Reading mutations in a minibinder against a barstar domain

The target was a barstar (barnase inhibitor) domain-containing protein from Pseudomonadota: MRFKKLSEFNFSDFAPSYDASKVFYARIDPDIYSSDELLKSLYYILWFPGYFGFNWNALHDCLGDFGWISCRKVVLVHESLPKLPEMELKIYLEVLRDSVLNWSNKEEHEFEVFFRSVDRSEVARILGDWNLRDGGT

The starting binder was a helical minibinder of 84 residues: MSRRERRDRLFDRVYEIMKKTYLELKEEGKLDDEEAVARVAFSRITEEDIRGLAYFHGVTPEEQRELMPERMKEVLGWFKEEFQ

Modelled complex:
Amino acid sequence: MRFKKLSEFNFSDFAPSYDASKVFYARIDPDIYSSDELLKSLYYILWFPGYFGFNWNALHDCLGDFGWISCRKVVLVHESLPKLPEMELKIYLEVLRDSVLNWSNKEEHEFEVFFRSVDRSEVARILGDWNLRDGGT
Amino acid sequence: MSRRERRDRLFDRVYEIMKKTYLELKEEGKLDDEEAVARVAFSRITEEDIRGLAYFHGVTPEEQRELMPERMKEVLGWFKEEFQ
């Protein structure tokens, strides 16, 4: 019973089923090969404001806001990890983790992030998070 | 056409329809009714576009169609701030 960090992400082989009237669901295309493609995809599928600056700080700001989304719950699903250079992928994952944590004590929105089960080990390795690597059964 | 090309084409097309509609109606002095502007933009969205968007939002095409007017009003609101 040693200490372990709580997982901020969900790892599932199946897309969750949600009531579309209560949940804003957004699915990332698996074929993303650059940070620019990733940021453009997020801009489109999450309907980011037109002043979005297409950088990691802008992403962090938008994921901490969601003021343009009427649904309380926002769900972001990755069919596969974006195929970015590892340093950039790490920044993306850190932004996502920070954003999930920021919403965890707020009432305005809930933010959930999903990856596939096969990607769990790689996410854990990139973030250096042993709780993600342990599989948490 | 690759899945990447279909994704990019879908979103580029949808956003260009909304932008073009906004700018056309702005030039005609018809931006007073945001609901009407969204309705004109939505009339230019095809059933194929709706099905593509429904995939990314995990809904049926019918659900996507029902959600689109509200979402388009939000995007058109951003164009108002951008293109005054």
């Amino acid at each position: 019973m040693r200490f372990k960090k709580l997982s901020e992400f969900n790892f599932s082989d199946f897309a969750p089923s949600y009531d579309a009237s209560k949940v804003f669901y957004a699915r990332i295309d698996p074929d993303i090969y650059s940070s620019d493609e990733l940021l453009k995809s997020l801009y489109y599928i999450l309907w980011f404001p037109g002043y979005f600056g297409f950088n990691w700080n802008a992403l962090h700001d938008c994921l901490g806001d969601f003021g343009w989304i009427s649904c309380r719950k926002v769900v972001l699903v990755h069919e596969s990890l974006p195929k970015l250079p590892e340093m950039e992928l790490k920044i993306y994952l850190e932004v996502l983790r920070d954003s999930v944590l920021n919403w965890s004590n707020k009432e305005e929105h809930e933010f959930e992030v999903f990856f596939r089960s096969v990607d769990r080990s790689e996410v854990a390795r990139i973030l250096g998070d042993w709780n993600l690597r342990d599989g948490g059964t | 056409m690759s899945r990447r090309e279909r994704r990019d084409r879908l979103f580029d097309r949808v956003y260009e329809i909304m932008k073009k509609t906004y700018l056309e109606l702005k030039e005609e002095g018809k931006l007073d009714d945001e609901e009407a502007v969204a309705r004109v933009a939505f009339s230019r969205i095809t059933e194929e576009d709706i099905r593509g968007l429904a995939y990314f939002h995990g809904v049926t095409p019918e659900e996507q169609r029902e959600l689109m007017p509200e979402r388009m009003k939000e995007v058109l609101g951003w164009f108002k701030e951008e293109f005054q």

The site on the target combined a hydrophobic patch (F24, Y44, I45, W47) with an acidic one (D29, D31, E37). Binder helix 1 spanned both, helix 3 met the target strand around R27, and helix 4 lay against the target loop bearing W47. All structures and binding outcomes here were computed, and none was measured.

The first mutant, L67K in helix 4, was predicted to improve affinity. The leucine had only grazed target A20, whereas the lysine hydrogen-bonded to its backbone. A long side chain ending in a donor probably suited this loop better. The mutant became the parent, the best design so far and the base for further mutation.

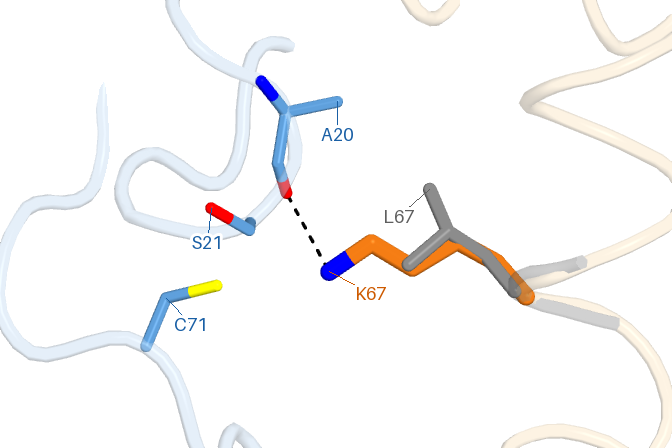
L67K is shown near target A20, S21 and C71, with the old side chain gray, the new one orange and target residues blue. Only one of the repeated predictions is pictured each time, with dashes for its possible hydrogen bonds; the discussion ignores those that don't recur across predictions.

Together, R7M, F56Y and R71A strongly disfavored predicted binding. In the parent, R7 had formed a salt bridge with target D29, F56 had rested on target D29 and I45, and R71 had leaned on target W47. The mutant could not be placed reliably. Losing a positive charge beside the acidic patch may have hurt, but no single mutation could be blamed.

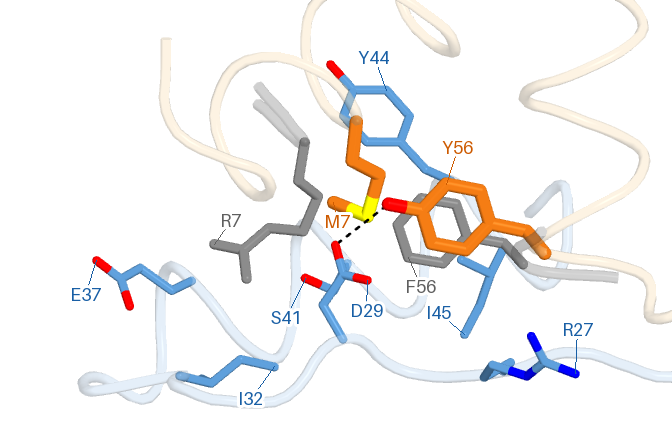
F56Y and R7M are shown with target R27, D29, Y44 and I45.

The R3E, K20E, V59M mutant was predicted to bind far less strongly than the parent. Binder R3 had touched target P30 and paired with target E79, while binder K20 and V59 had made little or no contact. No dependable complex emerged, though two charge reversals plausibly made an acidic surface harder to approach.

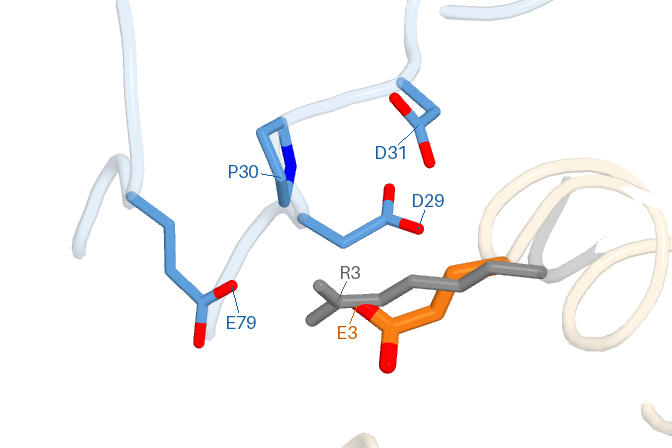
R3E is overlaid on the parent's pose, near target D29, P30, D31 and E79.

R7K made modelled binding weaker. The lysine kept the salt bridge to target D29 but traded a hydrogen bond to the backbone of target D31 for one to target S41. Binder D12 also lost its salt bridge to target K40. Charge alone seemed insufficient, perhaps because arginine's broad tip can engage several acceptors at once.

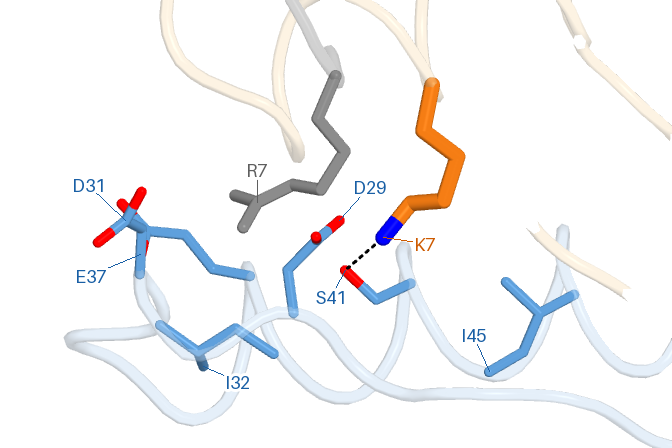
R7K is shown among target D29, D31, E37 and S41.

Combining F11L, F56I and H57Y greatly weakened predicted affinity. Binder F11 had covered target S41, Y44 and I45, binder F56 had shared target I45, and binder H57 had touched target F24. The mutant's placement was uncertain. Removing two rings may have hollowed out the hydrophobic contact, but the three effects could not be separated.

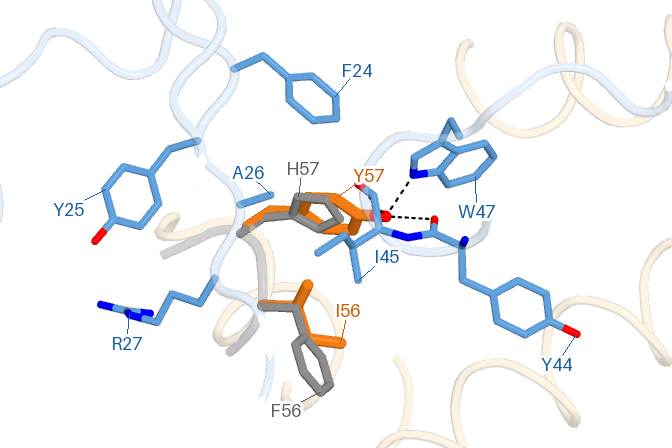
H57Y and F56I are shown against target F24, R27, I45 and W47.

R4E with Y15H and V59A heavily disfavored binding in the model, leaving no trustworthy arrangement. Binder R4 had lain on target D31 and Y33 and paired with target E37, so a glutamate there risked repulsion. Binder Y15 had rested on target Y44, and its replacement may also have mattered. Binder V59 had hardly reached the target.

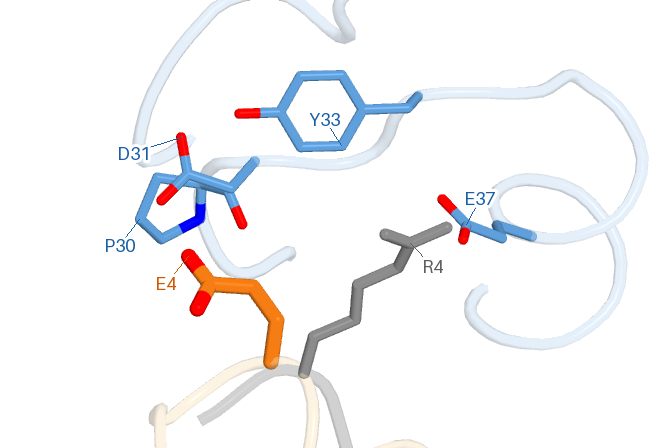
R4E is shown beside target P30, D31, Y33 and E37.

The D8F, H57Y, W78D mutant was predicted to bind far more strongly than the parent. In helix 1, D8 had held a negative charge near target E37, and F8 packed against that residue instead, presumably relieving repulsion. In helix 3, H57 had touched only target F24. The larger Y57 reached target F24, I45 and W47, and hydrogen-bonded to target W47 and the backbone of target Y44. In helix 4, W78 had lain on target P49 and Y51, whereas D78 hydrogen-bonded to the backbone of target G50.

All three mutations were carried into the new parent, and the credit belonged to the set. H57Y had already appeared in a poorly ranked combination, a reminder that a group's result need not describe each member.

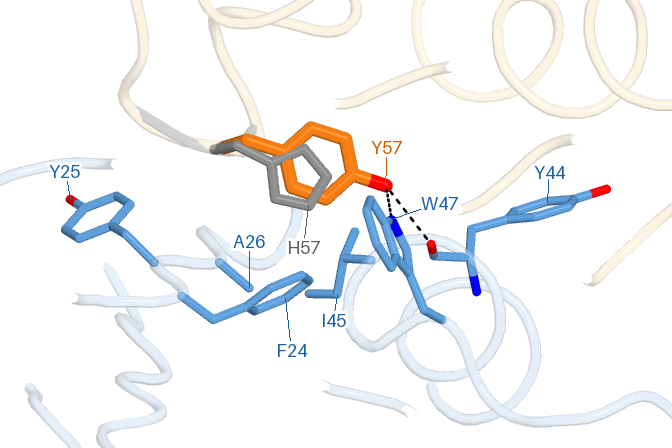
H57Y is shown with target F24, Y44, I45 and W47.

Y15F made predicted binding much weaker. The helix 1 ring still lay on target Y43 and Y44, so its own contacts did not explain the cost of removing a hydroxyl. Farther away, binder E70 left target W47, and binder R71 lost its hydrogen bonds to the backbone of target W47 and F48, suggesting a shift in how helix 4 sat.

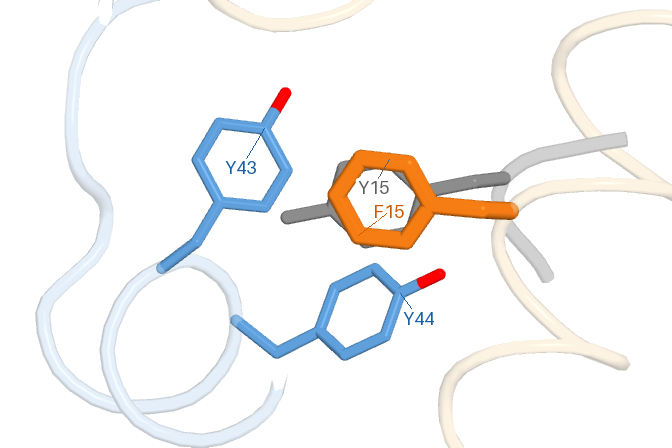
Y15F is shown beside target Y43 and Y44.

D78Q sharply weakened computed affinity. The glutamine gave up the bond to target G50, bonded instead to the backbone of target W47, and touched target W68. Binder E70 and R71 lost the same loop contacts as in the previous mutant. A short carboxylate, well suited to accepting from a backbone amide, may have held helix 4 in a better register.

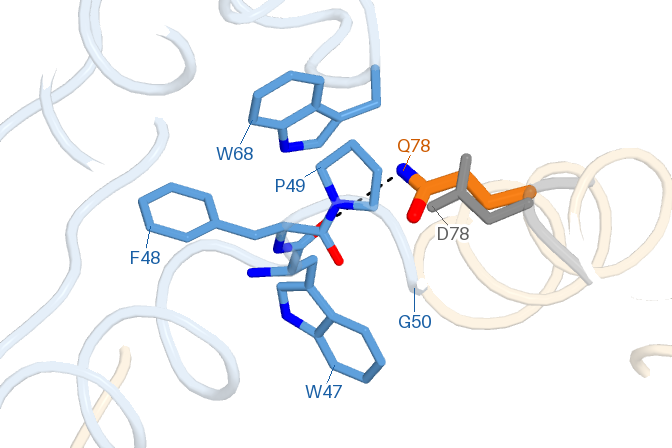
D78Q is shown near target W47, G50 and W68, with the parent overlaid on the mutant's pose.

F56I alone, in helix 3, strongly disfavored predicted binding. The backbone hydrogen bond with target R27 and the packing on target I45 survived, but binder positions 56 and 7 both stopped packing against target D29. The shorter, branched isoleucine apparently could not span the surface that the flat ring had covered.

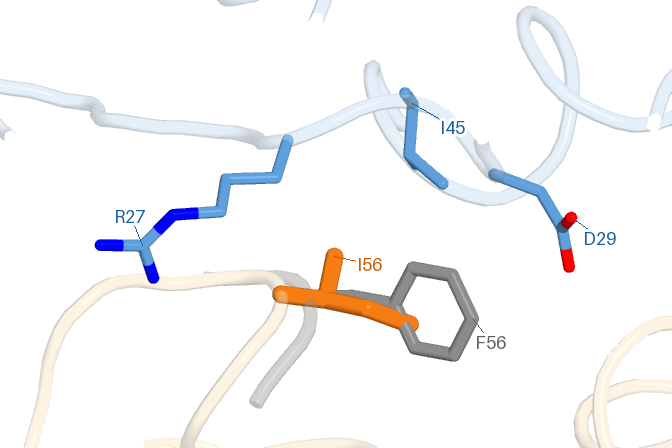
F56I is shown with target R27, D29 and I45.

The E74S mutant was expected to bind less strongly than the parent. In helix 4, E74 had only brushed target W47 and W68, and the serine made no lasting contact. Binder R71 lost its bond to target F48, and binder F56 came off target I45. The glutamate may have helped indirectly by positioning its neighbors.

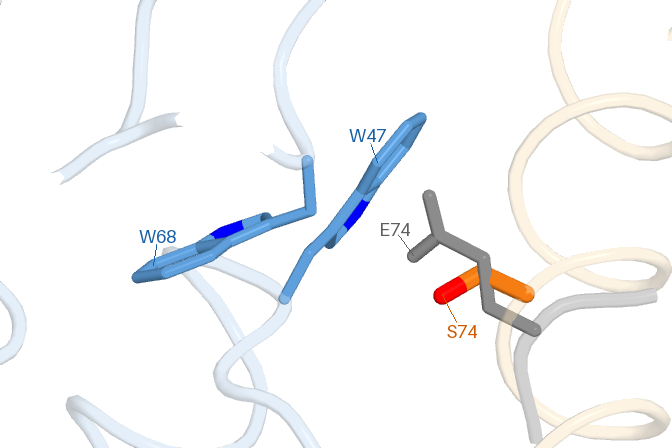
E74S is shown near target W47 and W68.

R71W made modelled binding weaker. The tryptophan still packed against target W47, but the arginine's hydrogen bonds to the backbone of target W47 and F48 were gone. This loop seemed to reward flexible donors for its carbonyls more than added aromatic surface.

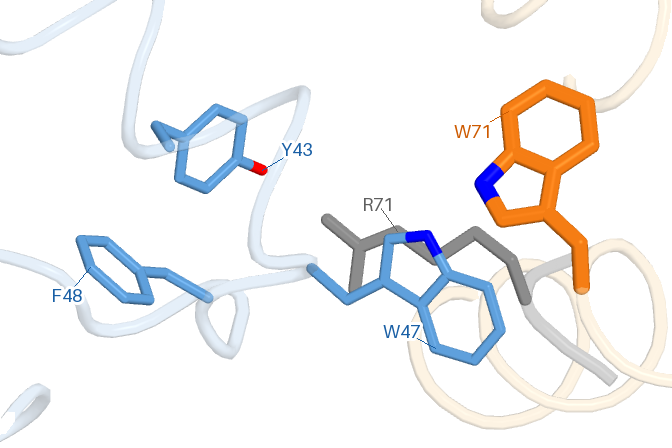
R71W is shown beside target Y43, W47 and F48.

Y57W lowered predicted affinity by a wide margin. The tryptophan kept the packing on target F24, I45 and W47 and added target A26. However, it exchanged the tyrosine's hydrogen bonds to target Y44 and W47 for one to the backbone of target I45. A well-placed hydroxyl probably mattered more than extra bulk.

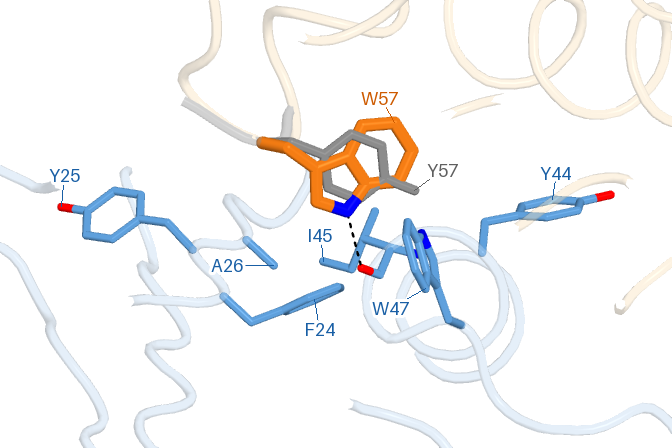
Y57W is shown among target F24, A26, Y44, I45 and W47.

F8L greatly disfavored computed binding. The phenylalanine had packed against target E37, whereas the leucine only skimmed target E37 and S41. Both residues are uncharged, so avoiding repulsion was apparently only part of this position's job, and the ring's reach seemed to count too.

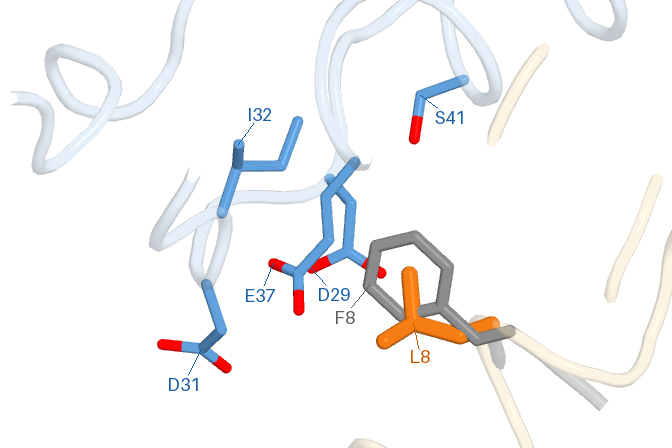
F8L is shown near target D31, E37 and S41.

The Y15F, F56I, K80R mutant was predicted to bind far less strongly than the parent. Binder F15 kept target Y44 but swapped target Y43 for W47, and binder I56 again missed target D29. Binder position 80 stayed clear of the interface. The result agreed with the costs of Y15F and F56I alone.

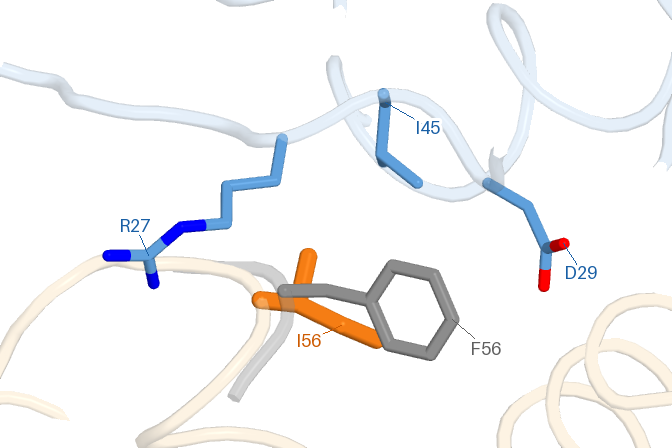
F56I from this combination is shown against target R27, D29 and I45.

R9E, D12E and Y15F together made modelled binding much weaker. Binder position 9 had no stable contact before or after. Binder E12 preserved the salt bridge to target K40 but packed against target Y44 instead of hydrogen-bonding to it, and binder F15 lost target Y43. Y15F could have accounted for the drop, leaving the other two effects unclear.

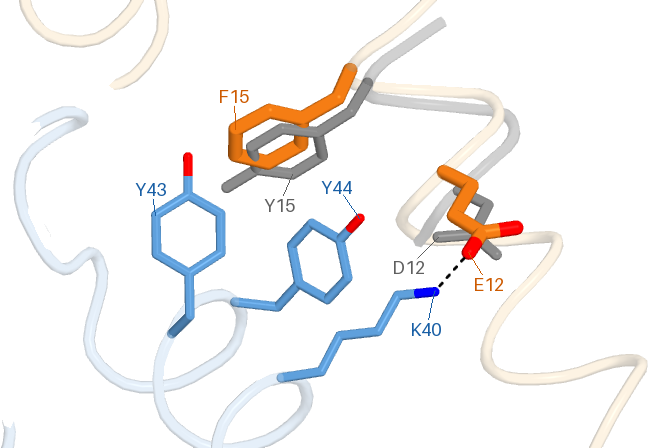
D12E and Y15F are shown with target K40, Y43 and Y44.

R3E with D12E and F56I weakened predicted affinity. Binder position 3 had no steady partner in this parent or the mutant. Binder E12 again lacked the hydrogen bond to target Y44, and binder I56 lacked the packing on target D29. The loss was milder than with F56I alone, for reasons the contacts did not settle.

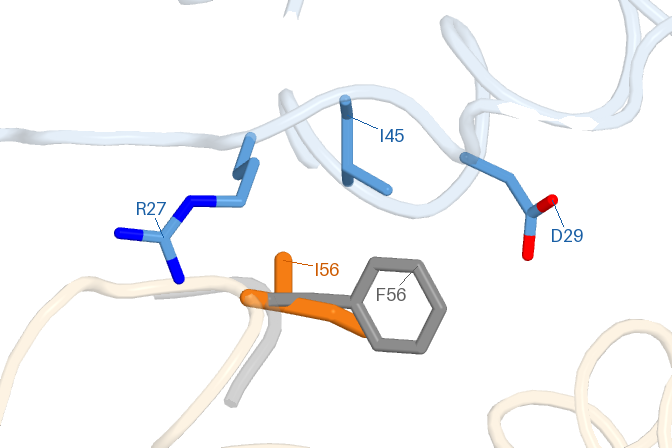
F56I is shown beside target R27, D29 and I45.

F56I, E74S and F79Y jointly disfavored predicted binding to a large degree. Binder I56 lost target D29, binder S74 lost the glancing contacts with target W47 and W68, and neither ring at binder position 79 engaged the target. Binder R7 also lost its salt bridges to target D29 and D31, which may have deepened the loss.

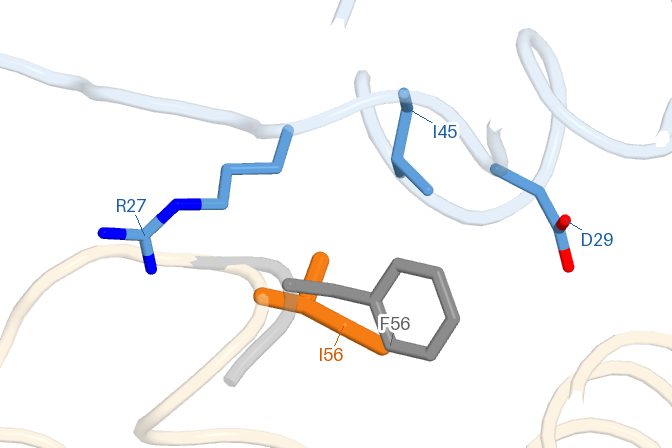
Target R27, D29 and I45 are drawn around F56I.

The R3E, F56I, E74S mutant was expected to bind less strongly than the parent. Binder E3 and S74 made no lasting contacts, I56 again fell short of target D29, and binder Y57 lost its bond to target Y44. Both milder F56I losses involved R3E, but that mutation was never tested alone, so any benefit remained uncertain.

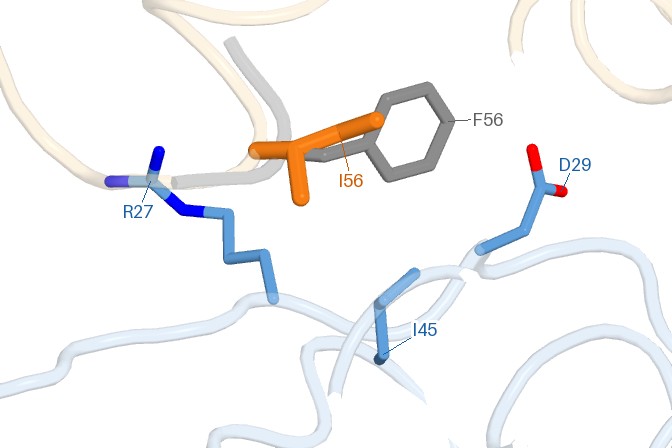
F56I is drawn next to target R27, D29 and I45.

The best design overall carried D8F, H57Y, L67K and W78D, and was predicted to bind far better than the start: MSRRERRFRLFDRVYEIMKKTYLELKEEGKLDDEEAVARVAFSRITEEDIRGLAYFYGVTPEEQREKMPERMKEVLGDFKEEFQ

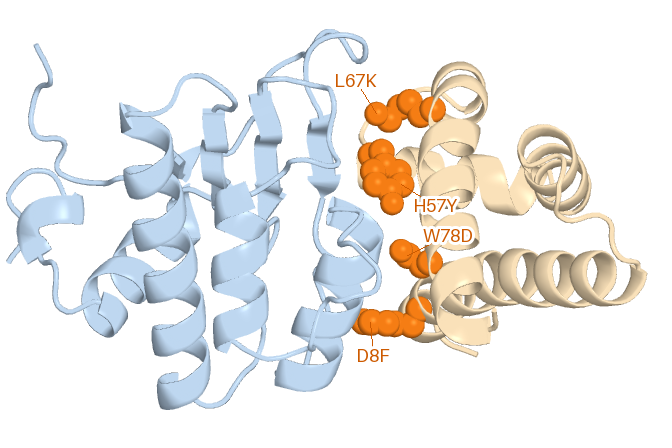
The whole final complex is shown with the target pale blue, the binder pale orange and the mutated side chains as orange spheres.

The predictions favored a binder with an aromatic center: F8 against target E37, Y15 on target Y43 and Y44, F56 across target D29 and I45, and Y57 both packing and hydrogen-bonding in the hydrophobic patch. Around it, they favored R7 facing target D29 and D31, and R71 and a short, acidic D78 bonding to the backbone of the target loop from W47 to G50. Binder E74 and K67 were preferred at the rim, the lysine finally resting on target W47. Binder R4, F11 and D12 also held contacts, though none was mutated alone.

The predictions argued against shrinking the rings at binder positions 8 and 56, removing the hydroxyl at 15, enlarging 57, or trading the backbone bonds at 71 for bulk. Less directly, they argued against acids facing target E37. Even conservative substitutions were costly in the models, so this site appeared to want particular shapes and hydrogen-bond geometry as well as matching charge.